Mutating a nanobody against a PRC-barrel domain protein

A tyrosine on a short helical stretch near the target's C-terminus is the landmark of this site, with two serines nearby and charged residues around the edges. The target is a PRC-barrel domain containing protein from Cyclobacteriaceae, possibly one domain of it, and the binder is a nanobody. All structures here are computer models, and all effects on binding are predicted from them rather than measured.

Target sequence: MENTNGYRVLSGSNLQGTDVRTPADESIGEIKDIMIDVSTGEVLYAVLSVSTGFLNLENKYFAVAWKALDFNKYRAADDNDHVITLDVSKERLEKSPGFDKDNWPSHADSDFANSVNSYYGVEVHRTL

Starting nanobody: EVQLVESGGGLVQAGGSLRLSCVASGIDIEDEAMAWYRQPPGNERDWVATIVDDEPTYADSVKGRFTVSRDNAKNTLYLQMNSLEPEDTATYYCWDVQAMIWGQGTLVTVSS

In silico complex, binder last:
């Protein structure tokens, strides 16, 4: 996360169910889950549940590259003020990588992670 | 059924240019997000560029030097590589993002 005021530390349970909106404040859906590479501790991608008002795709979750999520408007106010921004059109989200709600990626699938990152134009940095 | 075939690789001197082609069959690339990756000798595959609905994105190391484009009528993805450096030496792969299909690769060698 870039350019945050102070330290931003969020629990996984606080992220689940967090509202996701476009920059124009249009509701997209909510964070369903976070996929973590257990060998490195790194977040691979977020799992997005898209509302039927945004896309009418009832049996699919979408994978969103972590760096595509904007937390600068995440507010620690009352329960209803936590918002994550994703700058994506309906058409772009519909074409994005996803999976059936009943068939989650069960392994560290590097090809799927590559699809997510390349779709959002995110470079994978190799660190120590 | 779905196949991606790269071509256009070869030996080029530093500062030179090459254009890679990736011909697709079994899909219409117009409907796909398409990408280029490269694998330097002895290393993992690195993302180079993606194109979605004519909107390209690039890895920092190639931005301003490489251009990804496509010709939907020929079902072909291109990578124009200019100002080549020895560090660009790699096998270049075409990648269909949604289908998760790799091409066979085409070798680019940039001599100093």
């Amino acid at each position: 996360m870039e350019n945050t005021n102070g330290y931003r530390v969020l629990s996984g349970s606080n992220l689940q169910g967090t509202d996701v909106r476009t920059p124009a404040d249009e509701s997209i859906g909510e964070i369903k889950d976070i996929m973590i590479d257990v060998s490195t501790g790194e977040v691979l991608y977020a799992v997005l549940s898209v509302s039927t008002g945004f896309l009418n795709l009832e049996n699919k979750y979408f994978a969103v590259a972590w760096k595509a999520l904007d937390f600068n408007k995440y507010r620690a106010a009352d329960d209803n003020d936590h918002v994550i921004t994703l700058d994506v059109s309906k058409e772009r989200l519909e074409k994005s990588p996803g999976f059936d709600k009943d068939n989650w990626p069960s392994h560290a699938d590097s090809d799927f992670a590559n699809s997510v990152n390349s779709y959002y134009g995110v470079e994978v940095h190799r660190t120590l | 059924e779905v196949q991606l075939v790269e071509s256009g690789g070869g030996l080029v001197q530093a500062g030179g240019s090459l254009r890679l082609s990736c011909v697709a069959s079994g899909i219409d690339i117009e409907d796909e997000a398409m990408a280029w990756y490269r694998q330097p000798p002895g290393n993992e595959r690195d993302w180079v560029a993606t194109i979605v609905d004519d909107e390209p994105t690039y890895a920092d190391s190639v931005k301003g030097r490489f251009t990804v484009s496509r010709d939907n009528a020929k079902n072909t993805l291109y990578l124009q590589m200019n100002s080549l450096e020895p560090e660009d030496t790699a096998t270049y792969y075409c990648w269909d993002v949604q289908a998760m299909i790799w091409g066979q690769g085409t070798l680019v060698t940039v001599s100093s």

Numbering runs sequentially along each chain and follows no antibody scheme. At the start, the target's tyrosine, Tyr119, lies against the nanobody's Ala33, Val52 and Val97. Each mutant is compared with the baseline, meaning the best design so far.

What happens when T57Y in CDR2 is combined with W95S in CDR3? The mutant is a far poorer predicted binder. In the baseline, Thr57 only grazes target Ser118 and Gly121, while Trp95 rests against target Asp111. The mutant cannot be placed reliably, so contacts do not reveal which mutation is responsible.

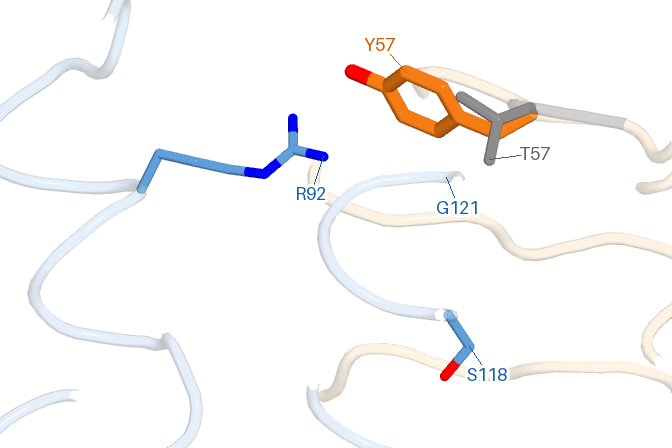
T57Y overlaid on the baseline pose near target Arg92, Ser118 and Gly121, with the old side chain gray, the new one orange and target residues blue. These views use one predicted model apiece and draw its polar contacts as dashes; the discussion ignores those that don't recur across predictions.

How do two prolines fare, D53P in CDR2 and V97P in CDR3? They are expected to reduce affinity sharply. Asp53's salt bridge to target Lys95 disappears. Pro97 still touches target Ser115 but loses valine's contact with Tyr119 and its backbone hydrogen bond to Ser115. Proline has no backbone NH and restricts loop shape, which could matter at either position.

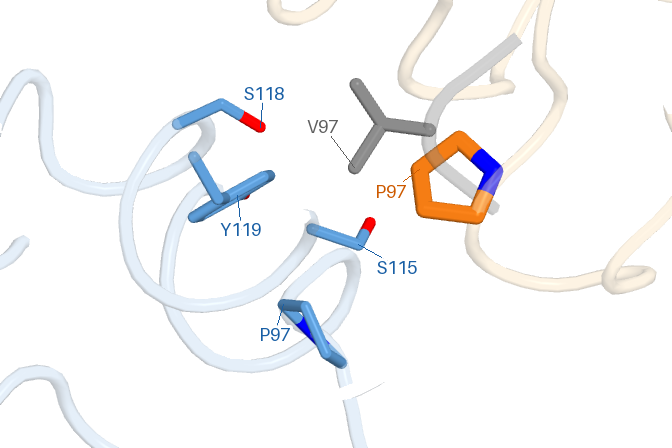
V97P beside target Pro97, Ser115, Ser118 and Tyr119.

What does Q98E do in CDR3? It scores below the baseline. Gln98 hydrogen-bonds to the backbone of target Lys95, whereas Glu98 finds no lasting partner. Glutamate lacks the amide NH2, so it probably cannot donate that bond, and no salt bridge with the lysine replaces it.

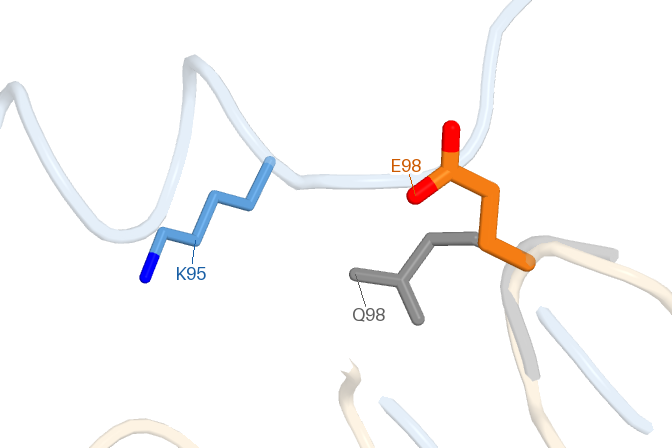
Q98E near target Lys95.

What about W95S by itself? This is a poorer predicted binder. Serine loses tryptophan's contact with target Asp111, and framework Tyr37 also lets go of target Asn114 and Ser118. The large ring seems to support its neighbors as well as touching the target. The drop is smaller than with T57Y included, suggesting that the tyrosine adds to the harm in that pair.

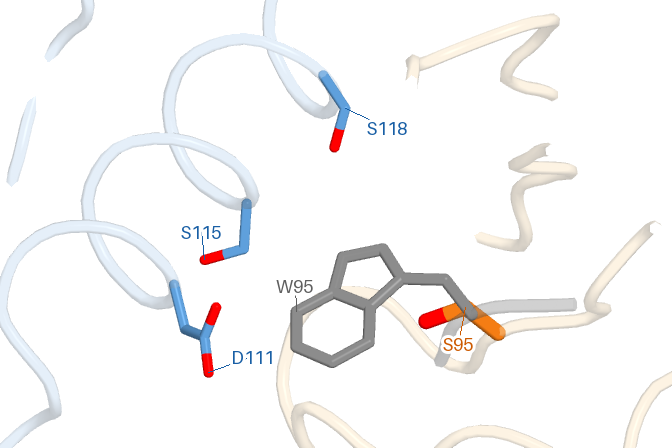
W95S beside target Asp111, Ser115 and Ser118.

How does CDR3 respond to V97K with M100V? The pair scores far below the baseline. Val97 normally sits against target Ser115 and Tyr119, and Met100 against Asp111 and Phe112. The mutant has no dependable pose, but burying a charge at 97 or shortening the reach of 100 could each be costly.

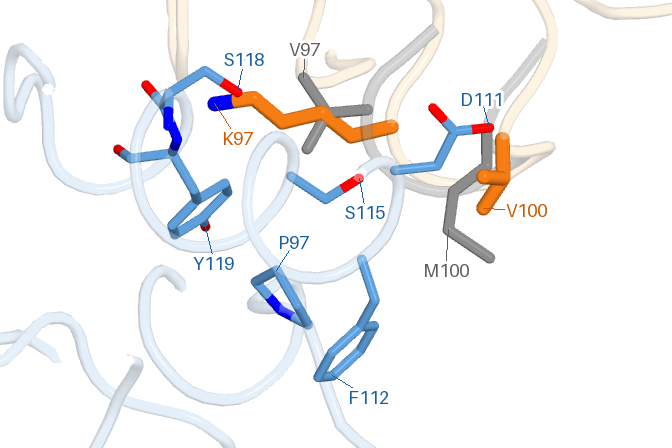
V97K and M100V overlaid on the baseline pose near target Pro97, Asp111, Phe112, Ser115, Ser118 and Tyr119.

What follows from A33S in CDR1 together with V52E in CDR2? A large loss of affinity is expected. Both original residues touch target Tyr119, and Val52 also meets Arg92. The mutant's placement is uncertain. Polar groups may suit the tyrosine ring poorly, even with an arginine nearby, though neither mutation is tested alone.

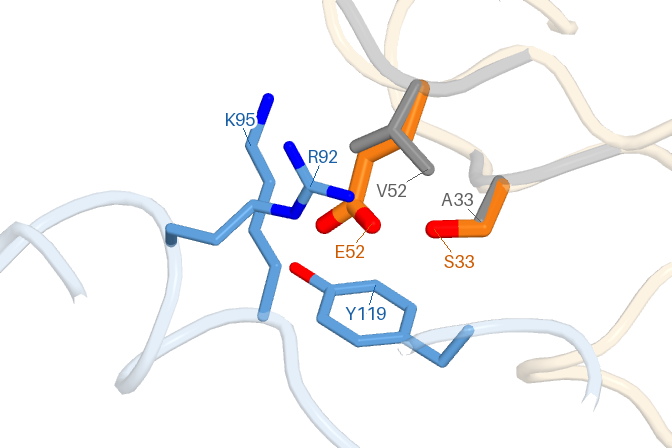
V52E and A33S overlaid on the baseline pose near target Arg92, Lys95 and Tyr119.

What is the effect of V52I with V97I? The mutant is a better predicted binder and becomes the baseline. Ile52 keeps target Arg92 and Tyr119, Ile97 adds Ser118 to Ser115 and Tyr119, and the nanobody's Trp95 gains target Asn114 and Ser115. Backbone hydrogen bonds involving binder positions 97 and 98 drop out. An extra carbon on each branched side chain plausibly fills space around the tyrosine, but the credit belongs to the pair.

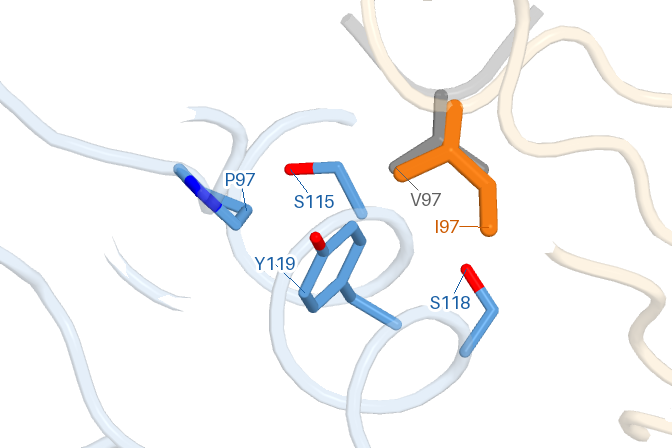
V97I beside target Pro97, Ser115, Ser118 and Tyr119.

How does A35I in CDR1 fare alongside T50G in CDR2? It scores far below the baseline. Ala35 only brushes target Ser118, and Thr50 hydrogen-bonds to that serine's backbone. Glycine cannot supply the hydroxyl and isoleucine may crowd the spot, although no trustworthy pose is available to confirm either idea.

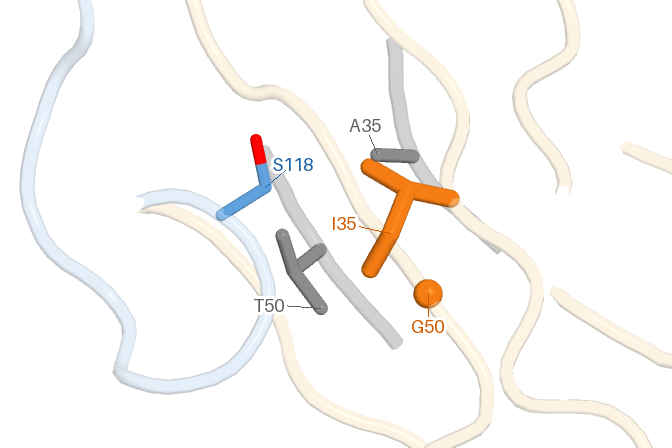
A35I and T50G near target Ser118.

What does I97M do? It is expected to reduce affinity greatly. Ile97 nestles among target Ser115, Ser118 and Tyr119, while the methionine mutant cannot be placed with confidence. Both side chains are hydrophobic, so shape is the likely difference: methionine is longer, unbranched and more flexible.

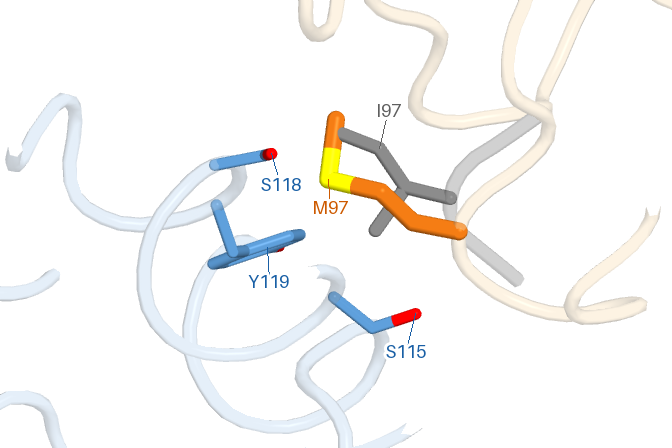
I97M beside target Ser115, Ser118 and Tyr119.

What comes of T57R in CDR2 with A99K in CDR3? The pair is expected to enhance affinity, and both mutations are kept. Arg57 lies against target Gly121, which threonine only skims, although it also approaches the like-charged Arg92. Position 99 has no consistent contact before or after. The backbone hydrogen bonds involving binder positions 97 and 98 return, while Asp53 loses target Lys95. These mixed changes do not show which mutation helps.

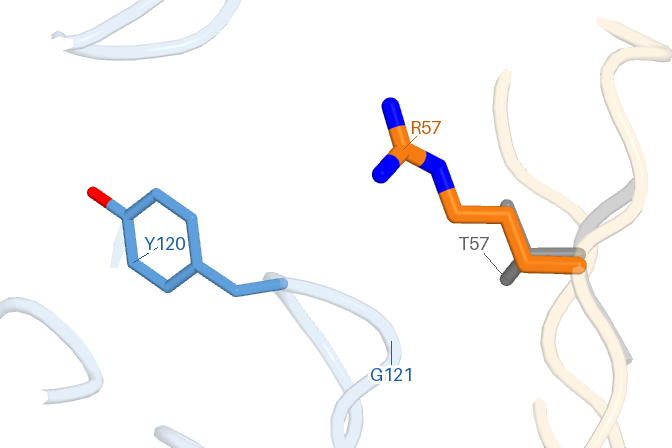
T57R near target Tyr120 and Gly121.

How does Q98L compare? It scores above the baseline and replaces it. Gln98 touches target Tyr119 and hydrogen-bonds to the Lys95 backbone. Leucine gives up that bond but lies against both Pro97 and Tyr119 of the target. Nonpolar contact with these two rings appears to be worth more than the hydrogen bond.

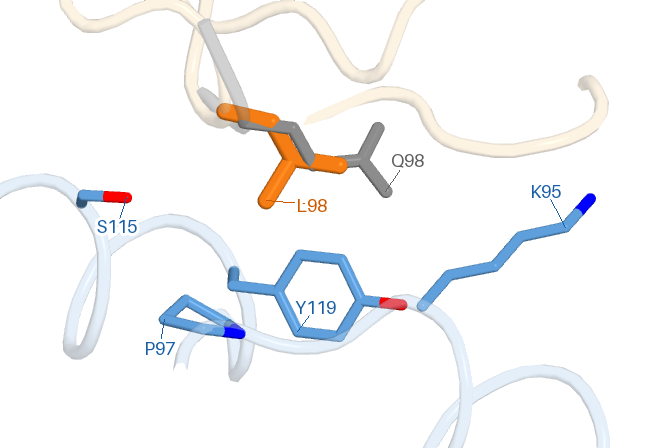
Q98L among target Lys95, Pro97, Ser115 and Tyr119.

What does A59R change in CDR2? It scores about level with the baseline and is not kept. Arginine preserves alanine's contact with target Glu123 and adds a salt bridge to it. The cost of dehydrating the charges and ordering a long side chain may cancel the gain.

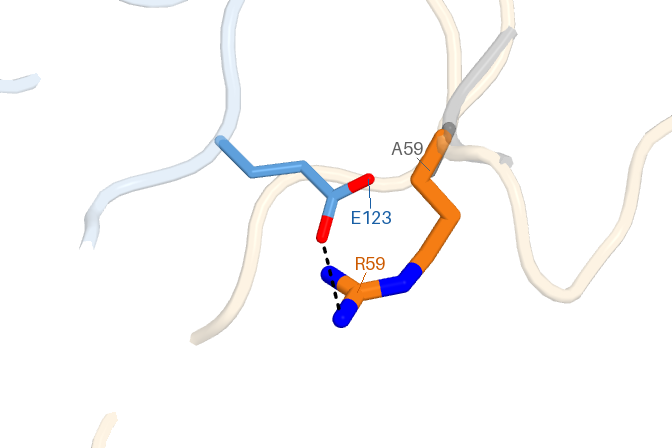
A59R beside target Glu123.

What about M100L in CDR3? The mutant is a poorer predicted binder. Met100 reaches target Asp111, Phe112 and Ser115, but leucine retains only Asp111. The nanobody's Trp95 also loses its contacts with target Asn114 and Ser115 and a hydrogen bond to Ser118. Methionine's length and flexibility seem to suit this stretch of helix.

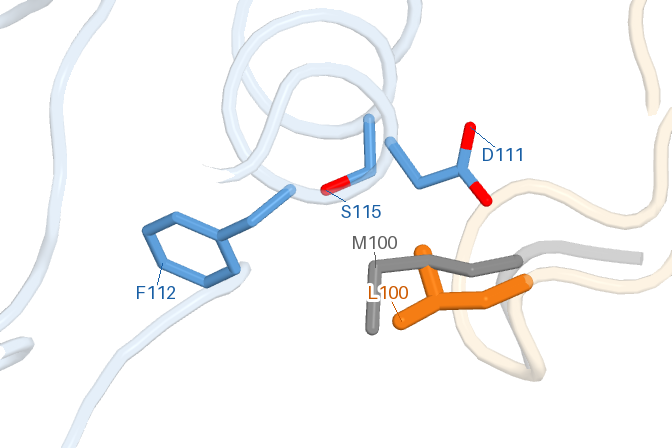
M100L beside target Asp111, Phe112 and Ser115.

How does D53E fare in CDR2? Predicted affinity is essentially unchanged, and the baseline stays. Asp53 by now forms a salt bridge with target Arg92, whereas the longer glutamate loses it and approaches the like-charged Glu91. The contacts look less favorable than the outcome, suggesting that this bridge contributes little.

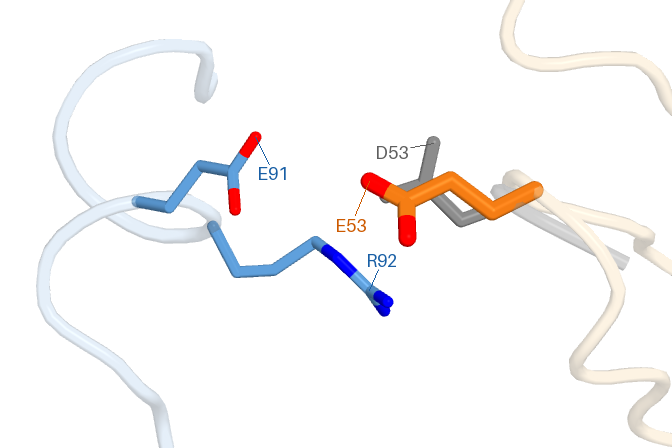
D53E near target Glu91 and Arg92.

What happens when I97V and L98Q restore two starting residues? The mutant scores below the baseline. Val97 keeps target Ser115 and Tyr119 but loses Ser118, and Gln98 trades target Pro97 and Tyr119 for the Lys95 backbone hydrogen bond. This agrees with the earlier preference for leucine at 98, while leaving valine's share unresolved.

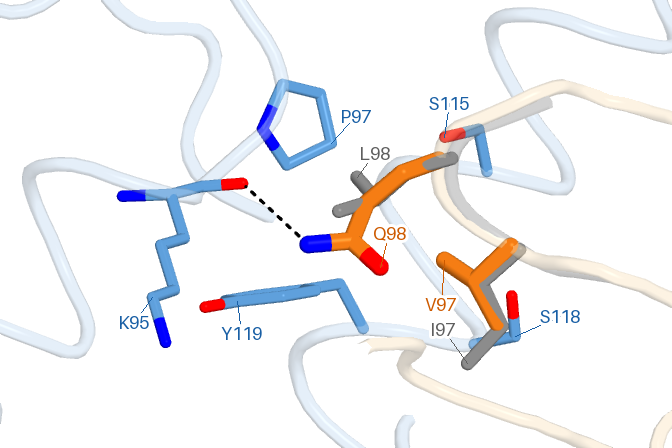
I97V and L98Q among target Lys95, Pro97, Ser115, Ser118 and Tyr119.

What is the result of A33T with I52L? Together they are expected to reduce affinity. Both positions still touch target Tyr119, and 52 still meets Arg92, so the contacts do not explain the decline. A subtler mismatch in size or branching is possible at either position.

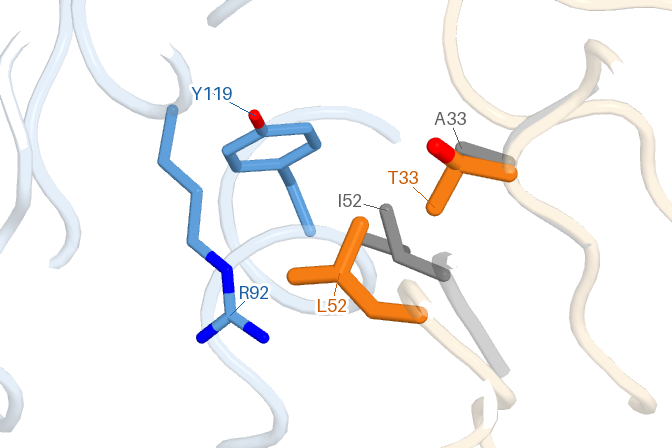
I52L and A33T beside target Arg92 and Tyr119.

What does T50I do in CDR2? It yields a poorer predicted binder. Isoleucine touches target Ser118 but cannot make threonine's hydrogen bond to its backbone. A new bond from framework Trp47 to the target's Val122 backbone evidently does not compensate, which suggests that the hydroxyl matters.

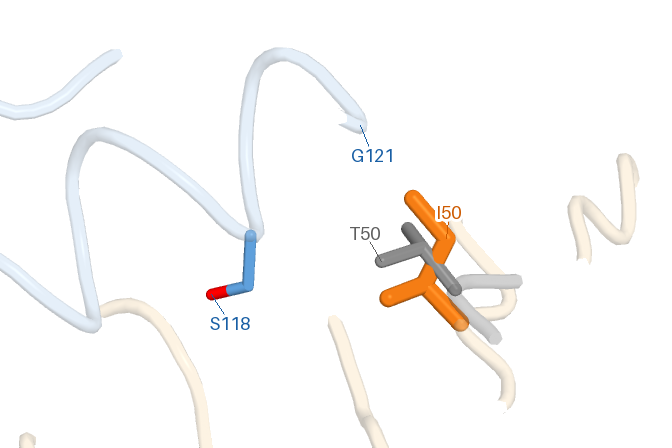
T50I near target Ser118 and Gly121.

How does L98G fare? It scores below the baseline. Glycine loses leucine's contacts with target Pro97 and Tyr119, and neighboring Ile97 loses its backbone hydrogen bond to target Ser115. Removing the side chain probably both uncovers the rings and loosens CDR3.

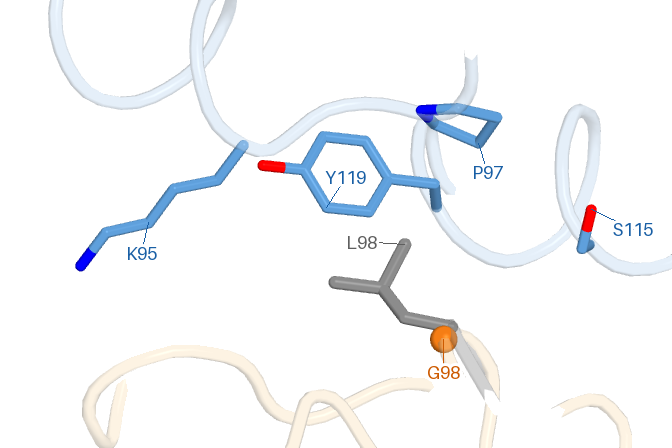
L98G near target Lys95, Pro97, Ser115 and Tyr119.

The best design overall carries V52I, T57R, V97I, Q98L and A99K. It is a far better predicted binder than the starting nanobody, and its interface is modelled with confidence.

Final nanobody: EVQLVESGGGLVQAGGSLRLSCVASGIDIEDEAMAWYRQPPGNERDWVATIIDDEPRYADSVKGRFTVSRDNAKNTLYLQMNSLEPEDTATYYCWDILKMIWGQGTLVTVSS

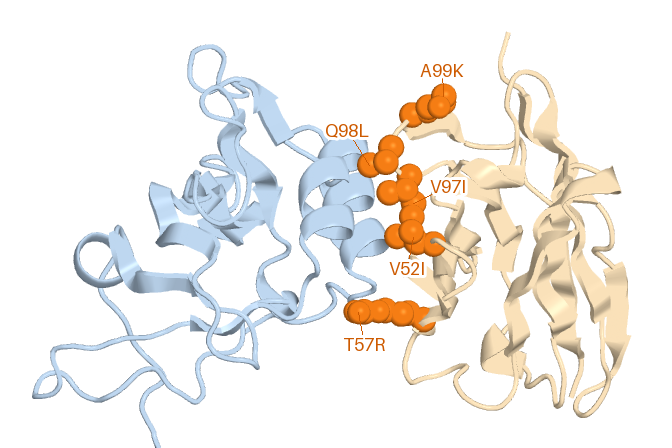
The final complex, with the target pale blue, the nanobody pale orange and side chains that differ from the start shown as orange spheres.

The predictions favor a close-fitting nonpolar surround for target Tyr119, built from the binder's Ala33, Ile52, Ile97 and Leu98, with the leucine also covering target Pro97. Along the target helix from Asp111 to Ser118, they favor a large aromatic at binder position 95, a long, flexible methionine at 100 and threonine's hydroxyl at 50. Framework Tyr37 and Trp47, never mutated here, extend the interface from target Asn114 to Glu123. Arg57, which hydrogen-bonds to the target's Tyr120 backbone in the final model, and Lys99 are supported only as a pair.

The predictions argue against methionine at binder position 97, glutamate or glycine at 98, serine at 95, leucine at 100 and isoleucine at 50. Prolines and charges placed against Tyr119 also look unfavorable, though only in double mutants. Gaining or losing a salt bridge through binder position 59 or 53 makes little predicted difference, so shape around the tyrosine and its helix appears to deserve attention first.